Engineer: The target is a bacterial cupin type-2 domain-containing protein, and the binder is a nanobody, which serves as the first parent.
Target sequence: MKNLFDKKNIDWSKEISEILATGSNVRVERIVSTGQSSPKDFWYDQEEFEWVCVIQGEGIIDWADGARRTLKVGDWVLISPHEKHRVSSTTKEPPCIWLAFFWKE
Starting nanobody: EVQLQESGGGLVQAGGSLRLSCAASGSISKYYVMGWYRQAPGKQREVVAVIYSGGSTNYVDSVKGRFTISRDNAKNTVYLQMNSLKPEDTAVYYCNVSKTHRIPGDEWGKGTLVTVSS

In silico complex, binder last:
Amino acid sequence: MKNLFDKKNIDWSKEISEILATGSNVRVERIVSTGQSSPKDFWYDQEEFEWVCVIQGEGIIDWADGARRTLKVGDWVLISPHEKHRVSSTTKEPPCIWLAFFWKE
Amino acid sequence: EVQLQESGGGLVQAGGSLRLSCAASGSISKYYVMGWYRQAPGKQREVVAVIYSGGSTNYVDSVKGRFTISRDNAKNTVYLQMNSLKPEDTAVYYCNVSKTHRIPGDEWGKGTLVTVSS
Repeated sequence: MKNLFDKKNIDWSKEISEILATGSNVRVERIVSTGQSSPKDFWYDQEEFEWVCVIQGEGIIDWADGARRTLKVGDWVLISPHEKHRVSSTTKEPPCIWLAFFWKE
Repeated sequence: EVQLQESGGGLVQAGGSLRLSCAASGSISKYYVMGWYRQAPGKQREVVAVIYSGGSTNYVDSVKGRFTISRDNAKNTVYLQMNSLKPEDTAVYYCNVSKTHRIPGDEWGKGTLVTVSS
């Protein structure tokens, strides 16, 4: 039995990402953050589309253009390739759990 | 898991160049993100440059225009060309690979020391 809310693969010292599924051009990741944010002064500039949802806790995503989204349980965003972004905050208690789909066209 | 071994570090005067290599013990084609990180004495390890599986690169502002990351999948090697070195570039440089989008990933090299004298 597999469950997105199980407490396995939690590391209180670092963010853990687990691959749940792969296809030809798609990857599904379950990401557990325990208060971590993106590397200091670093903006992600990824090649893939990313659809990401918060299923537990809260996370804040900042964009290089100044946009900001606080994602609560059930909230999601679609990030396009090379759209510069970073995670500025995640909850530690409870851990922030993300479900993310990454793909290329 | 692959083993990562950095080489190419050393002592160089400011304005000089070094080329770092990170040799992997197995195929690097399965890693989504690979990169170089550095840790100066008394500071936390920080990202320097990353290269994605599709070839796109990204750099922190302090090294843009001076450093170039590249990879050779046939040789299972990642490179960092460092030009116009400054004393503030002095650090232990680490190679890192990730099977996911996460930066950094879980697999690290042992590091190579770069010392830039003024």
Every structure and every verdict here is a model's computed view of the interface; nothing has been measured at the bench.

Engineer: The first candidate carries Ser56 to Ala in CDR2 and Thr100 to Asn in CDR3. In the parent, Ser56 hydrogen-bonds to the target's Glu47 through both backbone and side chain, and Thr100 lies against target Ser17, Ile19 and Glu29. Is binding better after these substitutions, or not?

Analyst: Not better; it's predicted to be far worse, so the parent stays. The model can't settle on a trustworthy placement, so there are no new contacts to read. Ala56 has no hydroxyl to bond Glu47, which may contribute, but the two substitutions can't be separated.

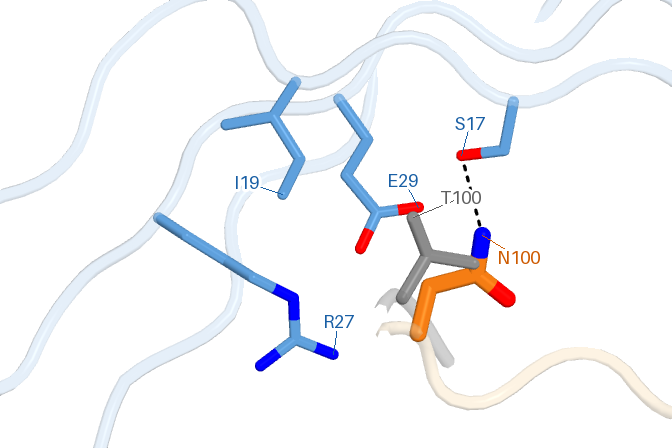
Thr100 to Asn, with the old side chain in gray, the new one in orange and target residues Ser17, Ile19, Arg27 and Glu29 in blue. The close-ups each come from a single predicted structure, whose polar contacts are dashed; the description keeps to bonds found in a majority of the models.

Engineer: Next, Tyr32 to Trp in CDR1 with Ser53 to Gly in CDR2. Tyr32 rests on target Arg27, while Ser53 only grazes Glu47 and Lys104. Could you check whether this gives the target a stronger partner than the parent?

Analyst: No, a weaker one by prediction, and the parent is kept. Trp32 still covers Arg27, and Gly53 still brushes Glu47. These contacts hardly change, so they don't explain the drop.

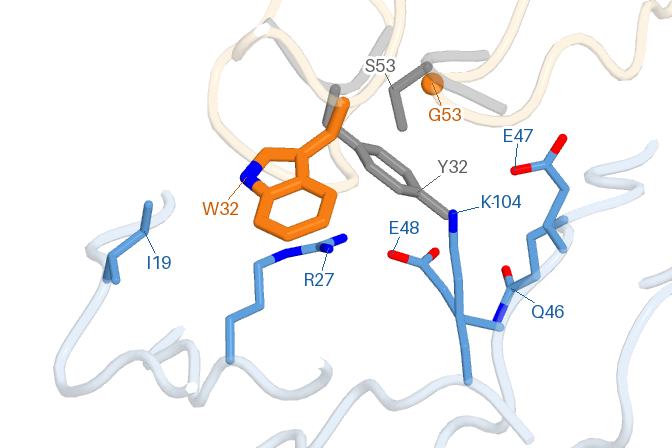
Tyr32 to Trp and Ser53 to Gly, near target residues Arg27, Glu47 and Lys104.

Engineer: Now Tyr32 to Thr, with Tyr52 to Val in CDR2. Tyr32 again starts on target Arg27; Tyr52 lies along Asp45, Gln46 and Glu47. Would the pair help or hurt the interaction with the target?

Analyst: Hurt, and by a large predicted margin; the parent stands. No reliable placement emerges. Both substitutions remove an aromatic ring from the interface, which probably leaves too little surface to hold the pose.

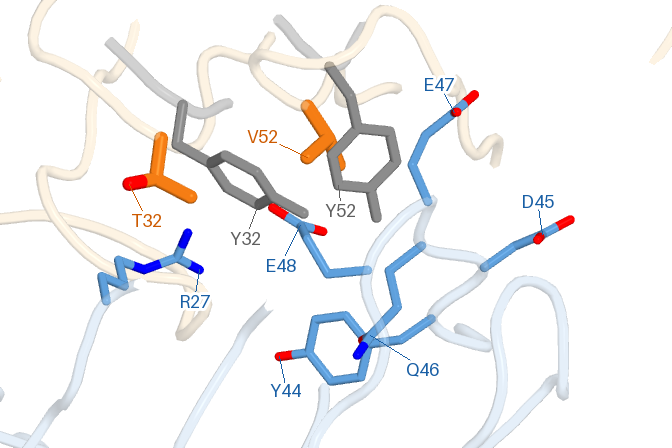
Tyr52 to Val and Tyr32 to Thr, near target residues Arg27, Asp45, Gln46 and Glu47.

Engineer: Take Tyr32 to Trp with Gly54 to Arg, in CDR2. Tyr32 covers target Arg27, and the backbone of Gly54 hydrogen-bonds to Glu47. Is binding better after that, or not?

Analyst: Not. It's predicted to be worse, and the parent remains. Trp32 now reaches Glu48 and Lys104 as well as Arg27. Arg54 keeps the backbone bond and lies against Glu47, but it also sits close to Lys104, and repulsion between those two positive charges is a plausible cost.

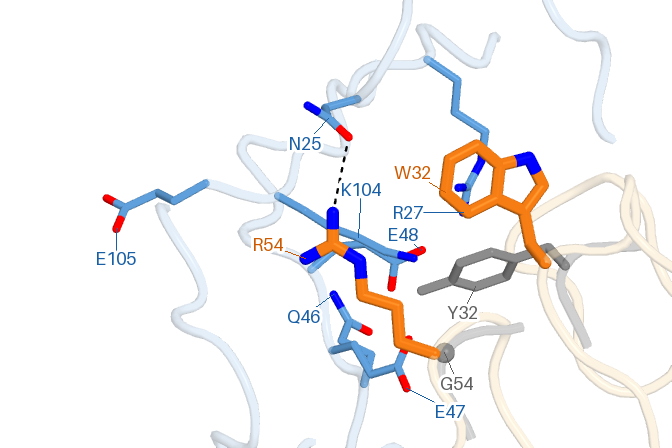
Tyr32 to Trp and Gly54 to Arg, near target residues Arg27, Glu47, Glu48 and Lys104.

Engineer: This candidate changes two CDR3 neighbors, His101 to Ile and Arg102 to Lys. His101 hydrogen-bonds to target Glu29 through backbone and side chain and lies on Glu29, Ile31 and Phe102. The Arg102 side chain bonds to the backbone of Glu15 and rests on that residue. Is the result a stronger partner than the parent?

Analyst: No, a much weaker one in the prediction, so the parent is unchanged. The model finds no dependable pose. Ile101 has no polar side chain to offer Glu29, a likely part of the loss, though Lys102 arrives alongside it.

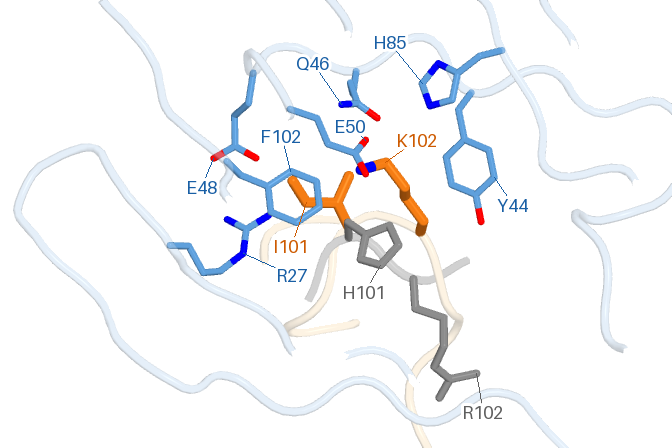
Arg102 to Lys and His101 to Ile, laid onto the earlier design's pose, near target residues Arg27, Tyr44 and Phe102.

Engineer: Consider Ser53 to Lys with His101 to Ser. Ser53 only skims target Glu47 and Lys104; His101 has the Glu29 bonds and the Ile31 and Phe102 contacts just described. Help or hurt?

Analyst: Help, the model predicts, and this candidate becomes the parent. Ser101 keeps both hydrogen bonds to Glu29 and the contact with Phe102, while giving up Ile31. Lys53 makes no steady contact. Elsewhere, the Tyr52 side chain now bonds to the backbone of Asp45, and Arg102 touches Ile31. A small polar residue evidently can serve Glu29, but the contacts don't show which substitution brings the gain.

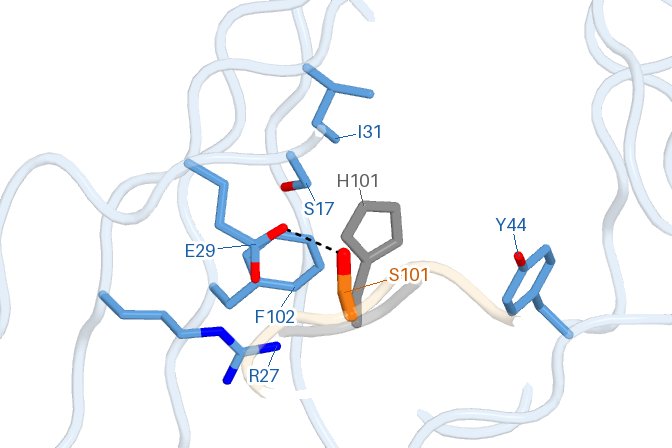
His101 to Ser, near target residues Glu29, Ile31 and Phe102.

Engineer: On that new parent, Tyr59 to Ile at the end of CDR2 and Ile103 to Leu in CDR3. Tyr59 has no steady target contact. Ile103 packs against target Pro39, Phe42 and Tyr44, and its backbone bonds to Tyr44. Is binding better, or not?

Analyst: Better, yes, by prediction, and the parent moves on to this candidate. Leu103 keeps Phe42, Tyr44 and the backbone bond but loses Pro39; Ile59 still touches nothing steadily. Arg102 gains contact with Tyr44, and Asn58 with Asp45. Leu is as greasy as Ile, so it plausibly suits the aromatic patch equally well, but that doesn't explain an improvement.

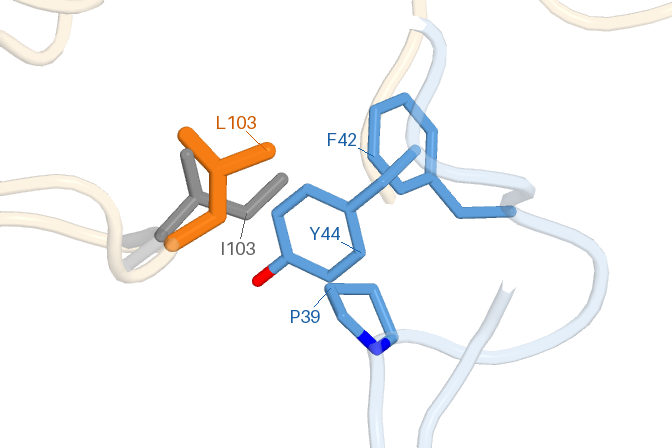
Ile103 to Leu, near target residues Pro39, Phe42 and Tyr44.

Engineer: From there, Asn58 to Ser in CDR2 and Pro104 to Glu in CDR3. Asn58 lies on target Phe42 and Asp45, with its side chain bonded to the backbone of Trp43. Pro104 has no steady contact. Is this a stronger partner than the parent?

Analyst: Yes, a stronger one as modelled, and it becomes the parent. The Ser58 side chain bonds to the backbones of both Trp43 and Asp45 and still touches Phe42. Glu104 comes just within reach of Lys14, an opposite charge. Ser56 also shifts its side-chain bond from Glu47 to the backbone of Asp45, and Val60 meets Phe42. The extra bond at 58 may help, but credit is shared.

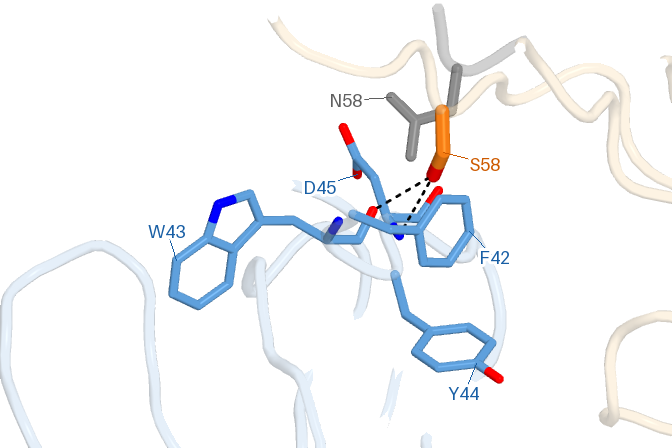
Asn58 to Ser, near target residues Phe42, Trp43, Tyr44 and Asp45.

Engineer: Now Lys53 to Tyr with Ser58 to Gly. Lys53 barely meets target Glu47, and Ser58 has the Phe42 contact and two backbone bonds you just gave. Would this help or hurt?

Analyst: Hurt, severely, according to the prediction; the parent stays. The pose is no longer trustworthy. Gly58 has no side chain to make those bonds, a probable factor, though Tyr53 may matter too.

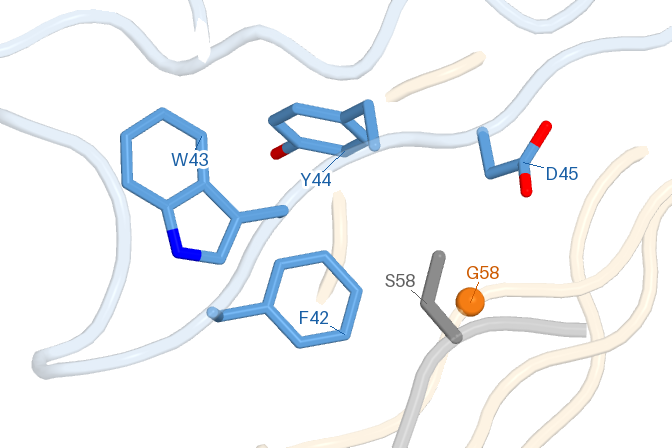
Ser58 to Gly, near target residues Phe42, Trp43, Tyr44 and Asp45.

Engineer: What about Ser58 to Asn with Thr100 to Tyr? Ser58 is as before, and Thr100 now touches target Ser17 and Ile19. Is binding better, or not?

Analyst: Not; it's worse in the prediction, and the parent holds. Tyr100 spreads over Ser17, Glu18, Ile19 and Glu29, so it gains contact. Asn58 keeps Phe42 and the Trp43 bond but drops the one to Asp45. That lost bond may count, and the wider contact at 100 evidently doesn't compensate.

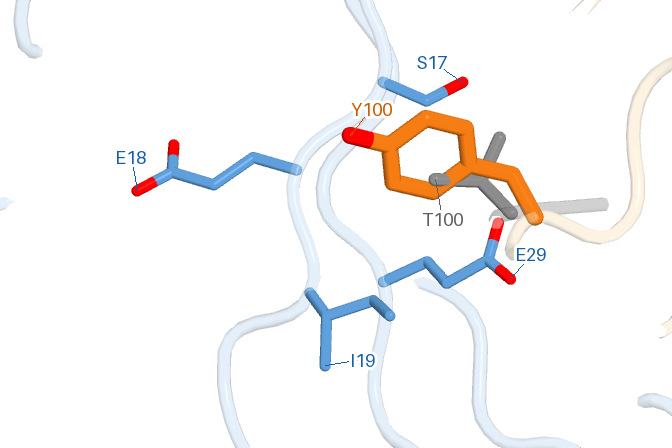
Thr100 to Tyr, near target residues Ser17, Glu18, Ile19 and Glu29.

Engineer: Two CDR2 positions go aromatic here, Ser56 to Trp and Ser58 to Phe. The Ser56 side chain bonds to the backbone of target Asp45 and the residue touches Glu47; Ser58 is unchanged from before. Does the target get a stronger partner?

Analyst: No, a weaker one is predicted, so the parent remains. Trp56 covers Phe42, Tyr44, Asp45 and Gln46, and Phe58 stays on Phe42. Neither makes the old side-chain hydrogen bonds, and Val47 and Val50 lose Phe42. Added aromatic surface probably doesn't repay those losses.

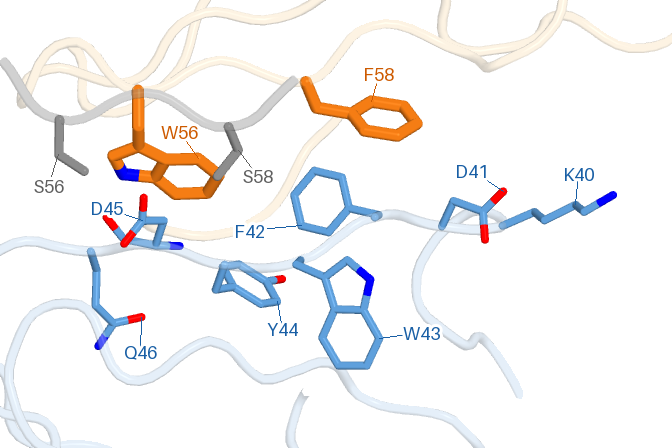
Ser56 to Trp and Ser58 to Phe, near target residues Phe42, Trp43, Tyr44, Asp45 and Gln46.

Engineer: Next, Lys53 to Arg with Ser101 to Gly. Lys53 skims target Glu47; Ser101 bonds to Glu29 through backbone and side chain and touches Phe102. Help or hurt?

Analyst: Hurt, by the model's reckoning, and the parent is kept. Arg53 skims Glu47 just as Lys53 does. Gly101 retains only the backbone bond to Glu29, so the missing side chain is the likelier culprit, though not a proven one.

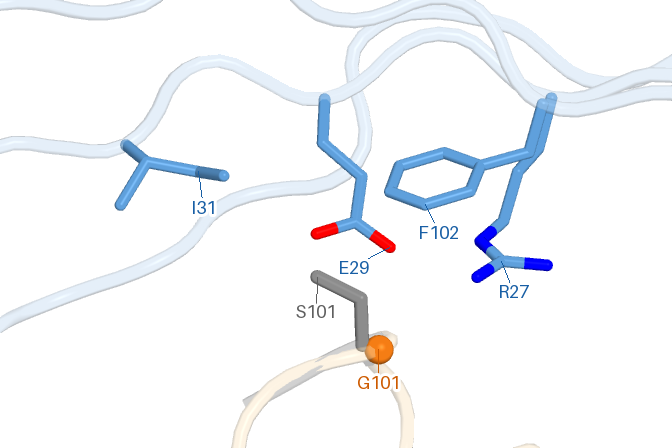
Ser101 to Gly, near target residues Arg27, Glu29, Ile31 and Phe102.

Engineer: Then Lys53 to Ser, with Leu103 to Gly. Lys53 is the same light touch on target Glu47, and Leu103 packs on Pro39, Phe42 and Tyr44. Is binding better after this, or not?

Analyst: Not; the prediction is far worse, and the parent stands. Ser53 brushes Glu47 and Lys104, but Gly103 has no steady contact at all. Tyr32 picks up Glu48, while Val60 loses Phe42. Losing a greasy side chain from the aromatic patch is the likely main cost.

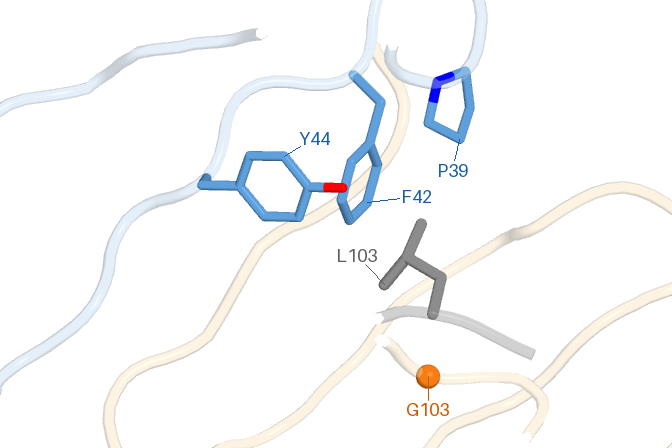
Leu103 to Gly, near target residues Pro39, Phe42 and Tyr44.

Engineer: This one pairs Tyr32 to Phe with Tyr52 to Lys. Tyr32 covers target Arg27; Tyr52 lies on Tyr44, Asp45 and Gln46, with its side chain bonded to the backbone of Asp45. Is it a stronger partner?

Analyst: No, a far weaker one in the model, and the parent is unchanged. Phe32 still covers Arg27, but Lys52 touches only Gln46. The lost aromatic contact at 52 plausibly matters most.

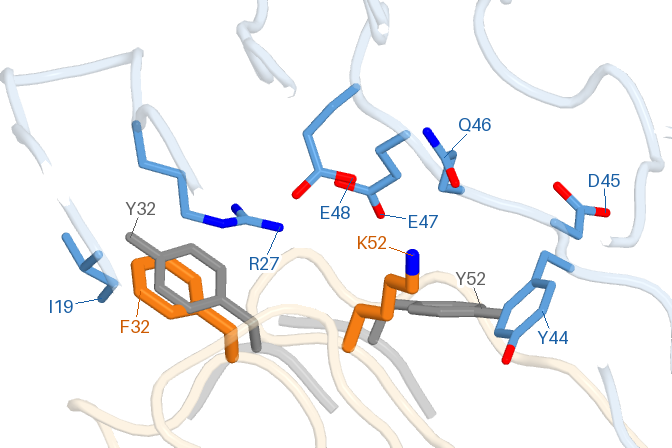
Tyr52 to Lys and Tyr32 to Phe, near target residues Arg27, Tyr44, Asp45 and Gln46.

Engineer: In CDR3, Arg102 to Gln and Leu103 to Tyr. Arg102 forms a salt bridge with target Glu15 and touches Ser17, Ile31 and Tyr44; Leu103 has its Pro39, Phe42 and Tyr44 contacts. Would this help or hurt?

Analyst: Hurt, with a large predicted drop, so the parent stays. The Gln102 side chain bonds to the backbone of Glu15, but being neutral it can't form the salt bridge. Tyr103 loses Phe42. Either change could weaken the fit.

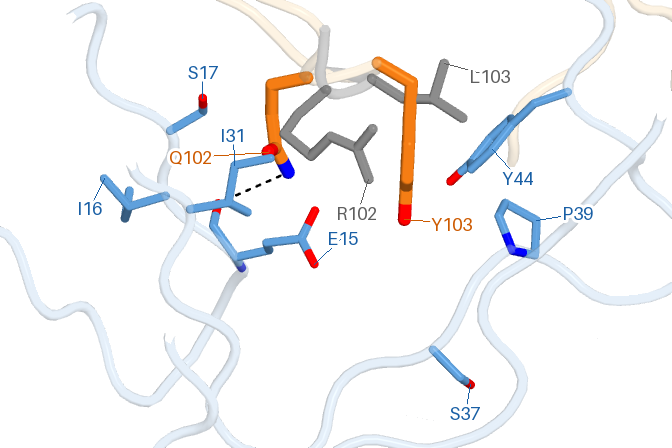
Arg102 to Gln and Leu103 to Tyr, near target residues Glu15, Ser17, Ile31, Pro39 and Tyr44.

Engineer: Now Ser58 to Asn with Ser101 to Asn. Ser58 bonds to the backbones of target Trp43 and Asp45, and Ser101 bonds to Glu29 and touches Phe102. Is binding better, or not?

Analyst: Not; far worse, the model says, and the parent remains. Asn101 keeps Phe102 but bonds to Gln46 instead of Glu29. Asn58 again lacks the Asp45 bond. Losing the Glu29 bonds probably hurts, with Asn58 a possible contributor.

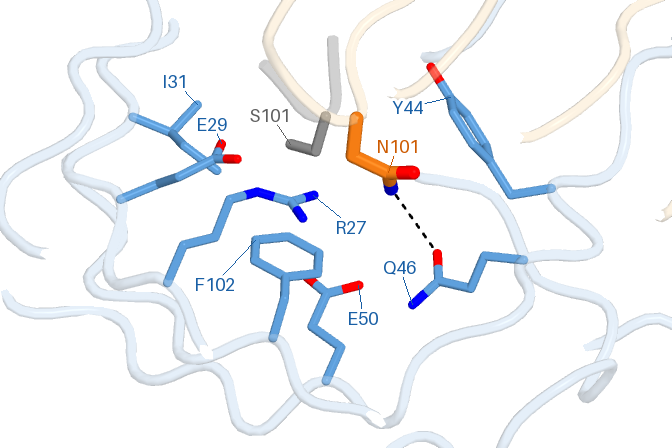
Ser101 to Asn, near target residues Glu29, Ile31, Gln46 and Phe102.

Engineer: Consider Ser58 to Val and Thr100 to Ser. Ser58 has the same two backbone bonds and target Phe42; Thr100 touches Ser17 and Ile19. Does this make a stronger partner than the parent?

Analyst: No, a much weaker one by prediction, and the parent holds. Val58 lies on Phe42 and Asp45 but can't hydrogen-bond through its side chain, a likely cost. Ser100 only skims Ser17, Ile19 and Glu29.

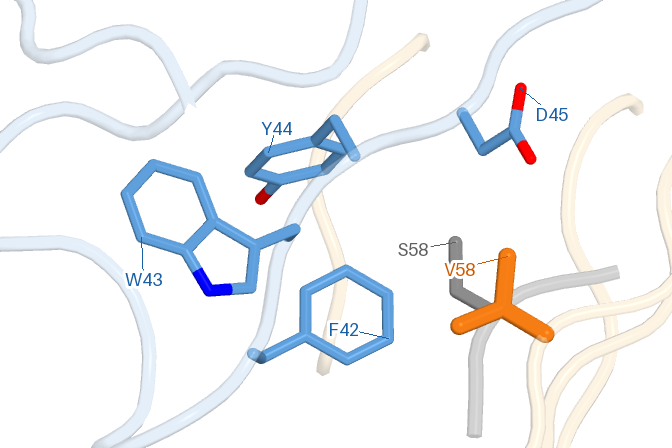
Ser58 to Val, near target residues Phe42, Trp43, Tyr44 and Asp45.

Engineer: Next, Tyr32 to Gln with Ser101 to Gly. Tyr32 rests on target Arg27, and Ser101 has its Glu29 bonds and Phe102 contact. Help or hurt?

Analyst: Hurt, in the prediction, and the parent is retained. Gln32 touches Arg27 and hydrogen-bonds to it. Gly101 again keeps only the backbone bond to Glu29. The new bond at 32 evidently doesn't offset the losses, but the pair can't be split.

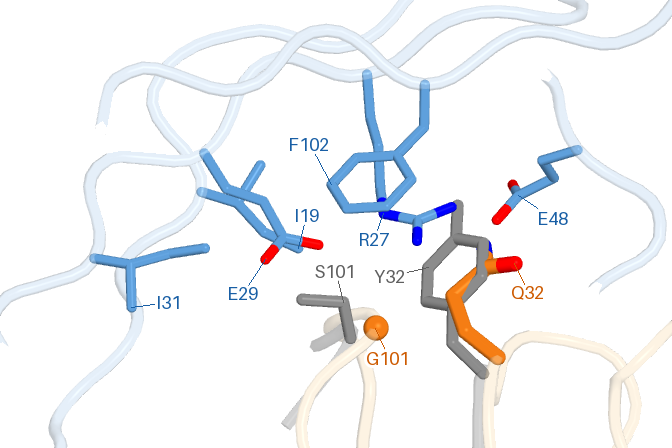
Ser101 to Gly and Tyr32 to Gln, near target residues Arg27, Glu29, Glu48 and Phe102.

Engineer: And Ser58 to Asn with Ser101 to His? Ser58 and Ser101 start from the same contacts with target Phe42, Trp43, Asp45, Glu29 and Phe102. Is binding better, or not?

Analyst: Not; it's predicted to be far worse, and the parent stays. His101 keeps both Glu29 bonds and adds Ile31, so contacts at 101 don't explain the fall. Asn58 loses the Asp45 bond, and Val50 loses Phe42, which may be part of it.

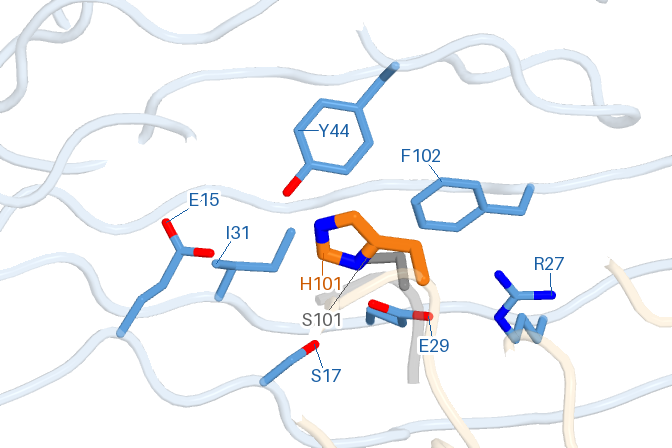
Ser101 to His, near target residues Glu29, Ile31 and Phe102.

Engineer: Which design stands at the end, and what does it differ by?

Analyst: The parent that gained Ser58 and Glu104 is the overall best, predicted to be far better than the start. It carries Lys53, Ser58, Ile59, Ser101, Leu103 and Glu104.
Final nanobody: EVQLQESGGGLVQAGGSLRLSCAASGSISKYYVMGWYRQAPGKQREVVAVIYKGGSTSIVDSVKGRFTISRDNAKNTVYLQMNSLKPEDTAVYYCNVSKTSRLEGDEWGKGTLVTVSS

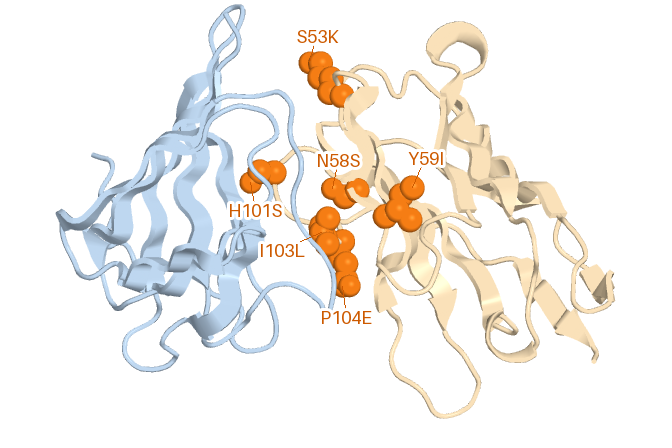
The whole final complex, with the target in pale blue, the binder in pale orange and the side chains that differ from the start as orange spheres.

Engineer: So what does this target want from a binder?

Analyst: The predictions favor a greasy side chain at 103, where Leu meets target Pro39, Phe42 and Tyr44; Gly and Tyr there both came with large drops. Position 58 favors a small polar residue that bonds to the backbones of Trp43 and Asp45. Gly, Val and Phe lose those bonds, and Asn keeps only one.

At 101, Ser serves Glu29 well. Avoid Ile, Gly and Asn; His makes similar contacts, so its poorer showing remains unexplained. At 102, Arg suits acidic Glu15, and neither Lys nor Gln replaced it successfully. Tyr52 and Tyr32 are best left aromatic, though even Trp and Phe at 32 sat in losing pairs. Thr100 and Ser56 are also best kept, and a positive charge at 54 risks repulsion from Lys104.

Position 53 touches little, so its preference is unclear. Since every candidate paired two substitutions, these are leanings, not isolated effects.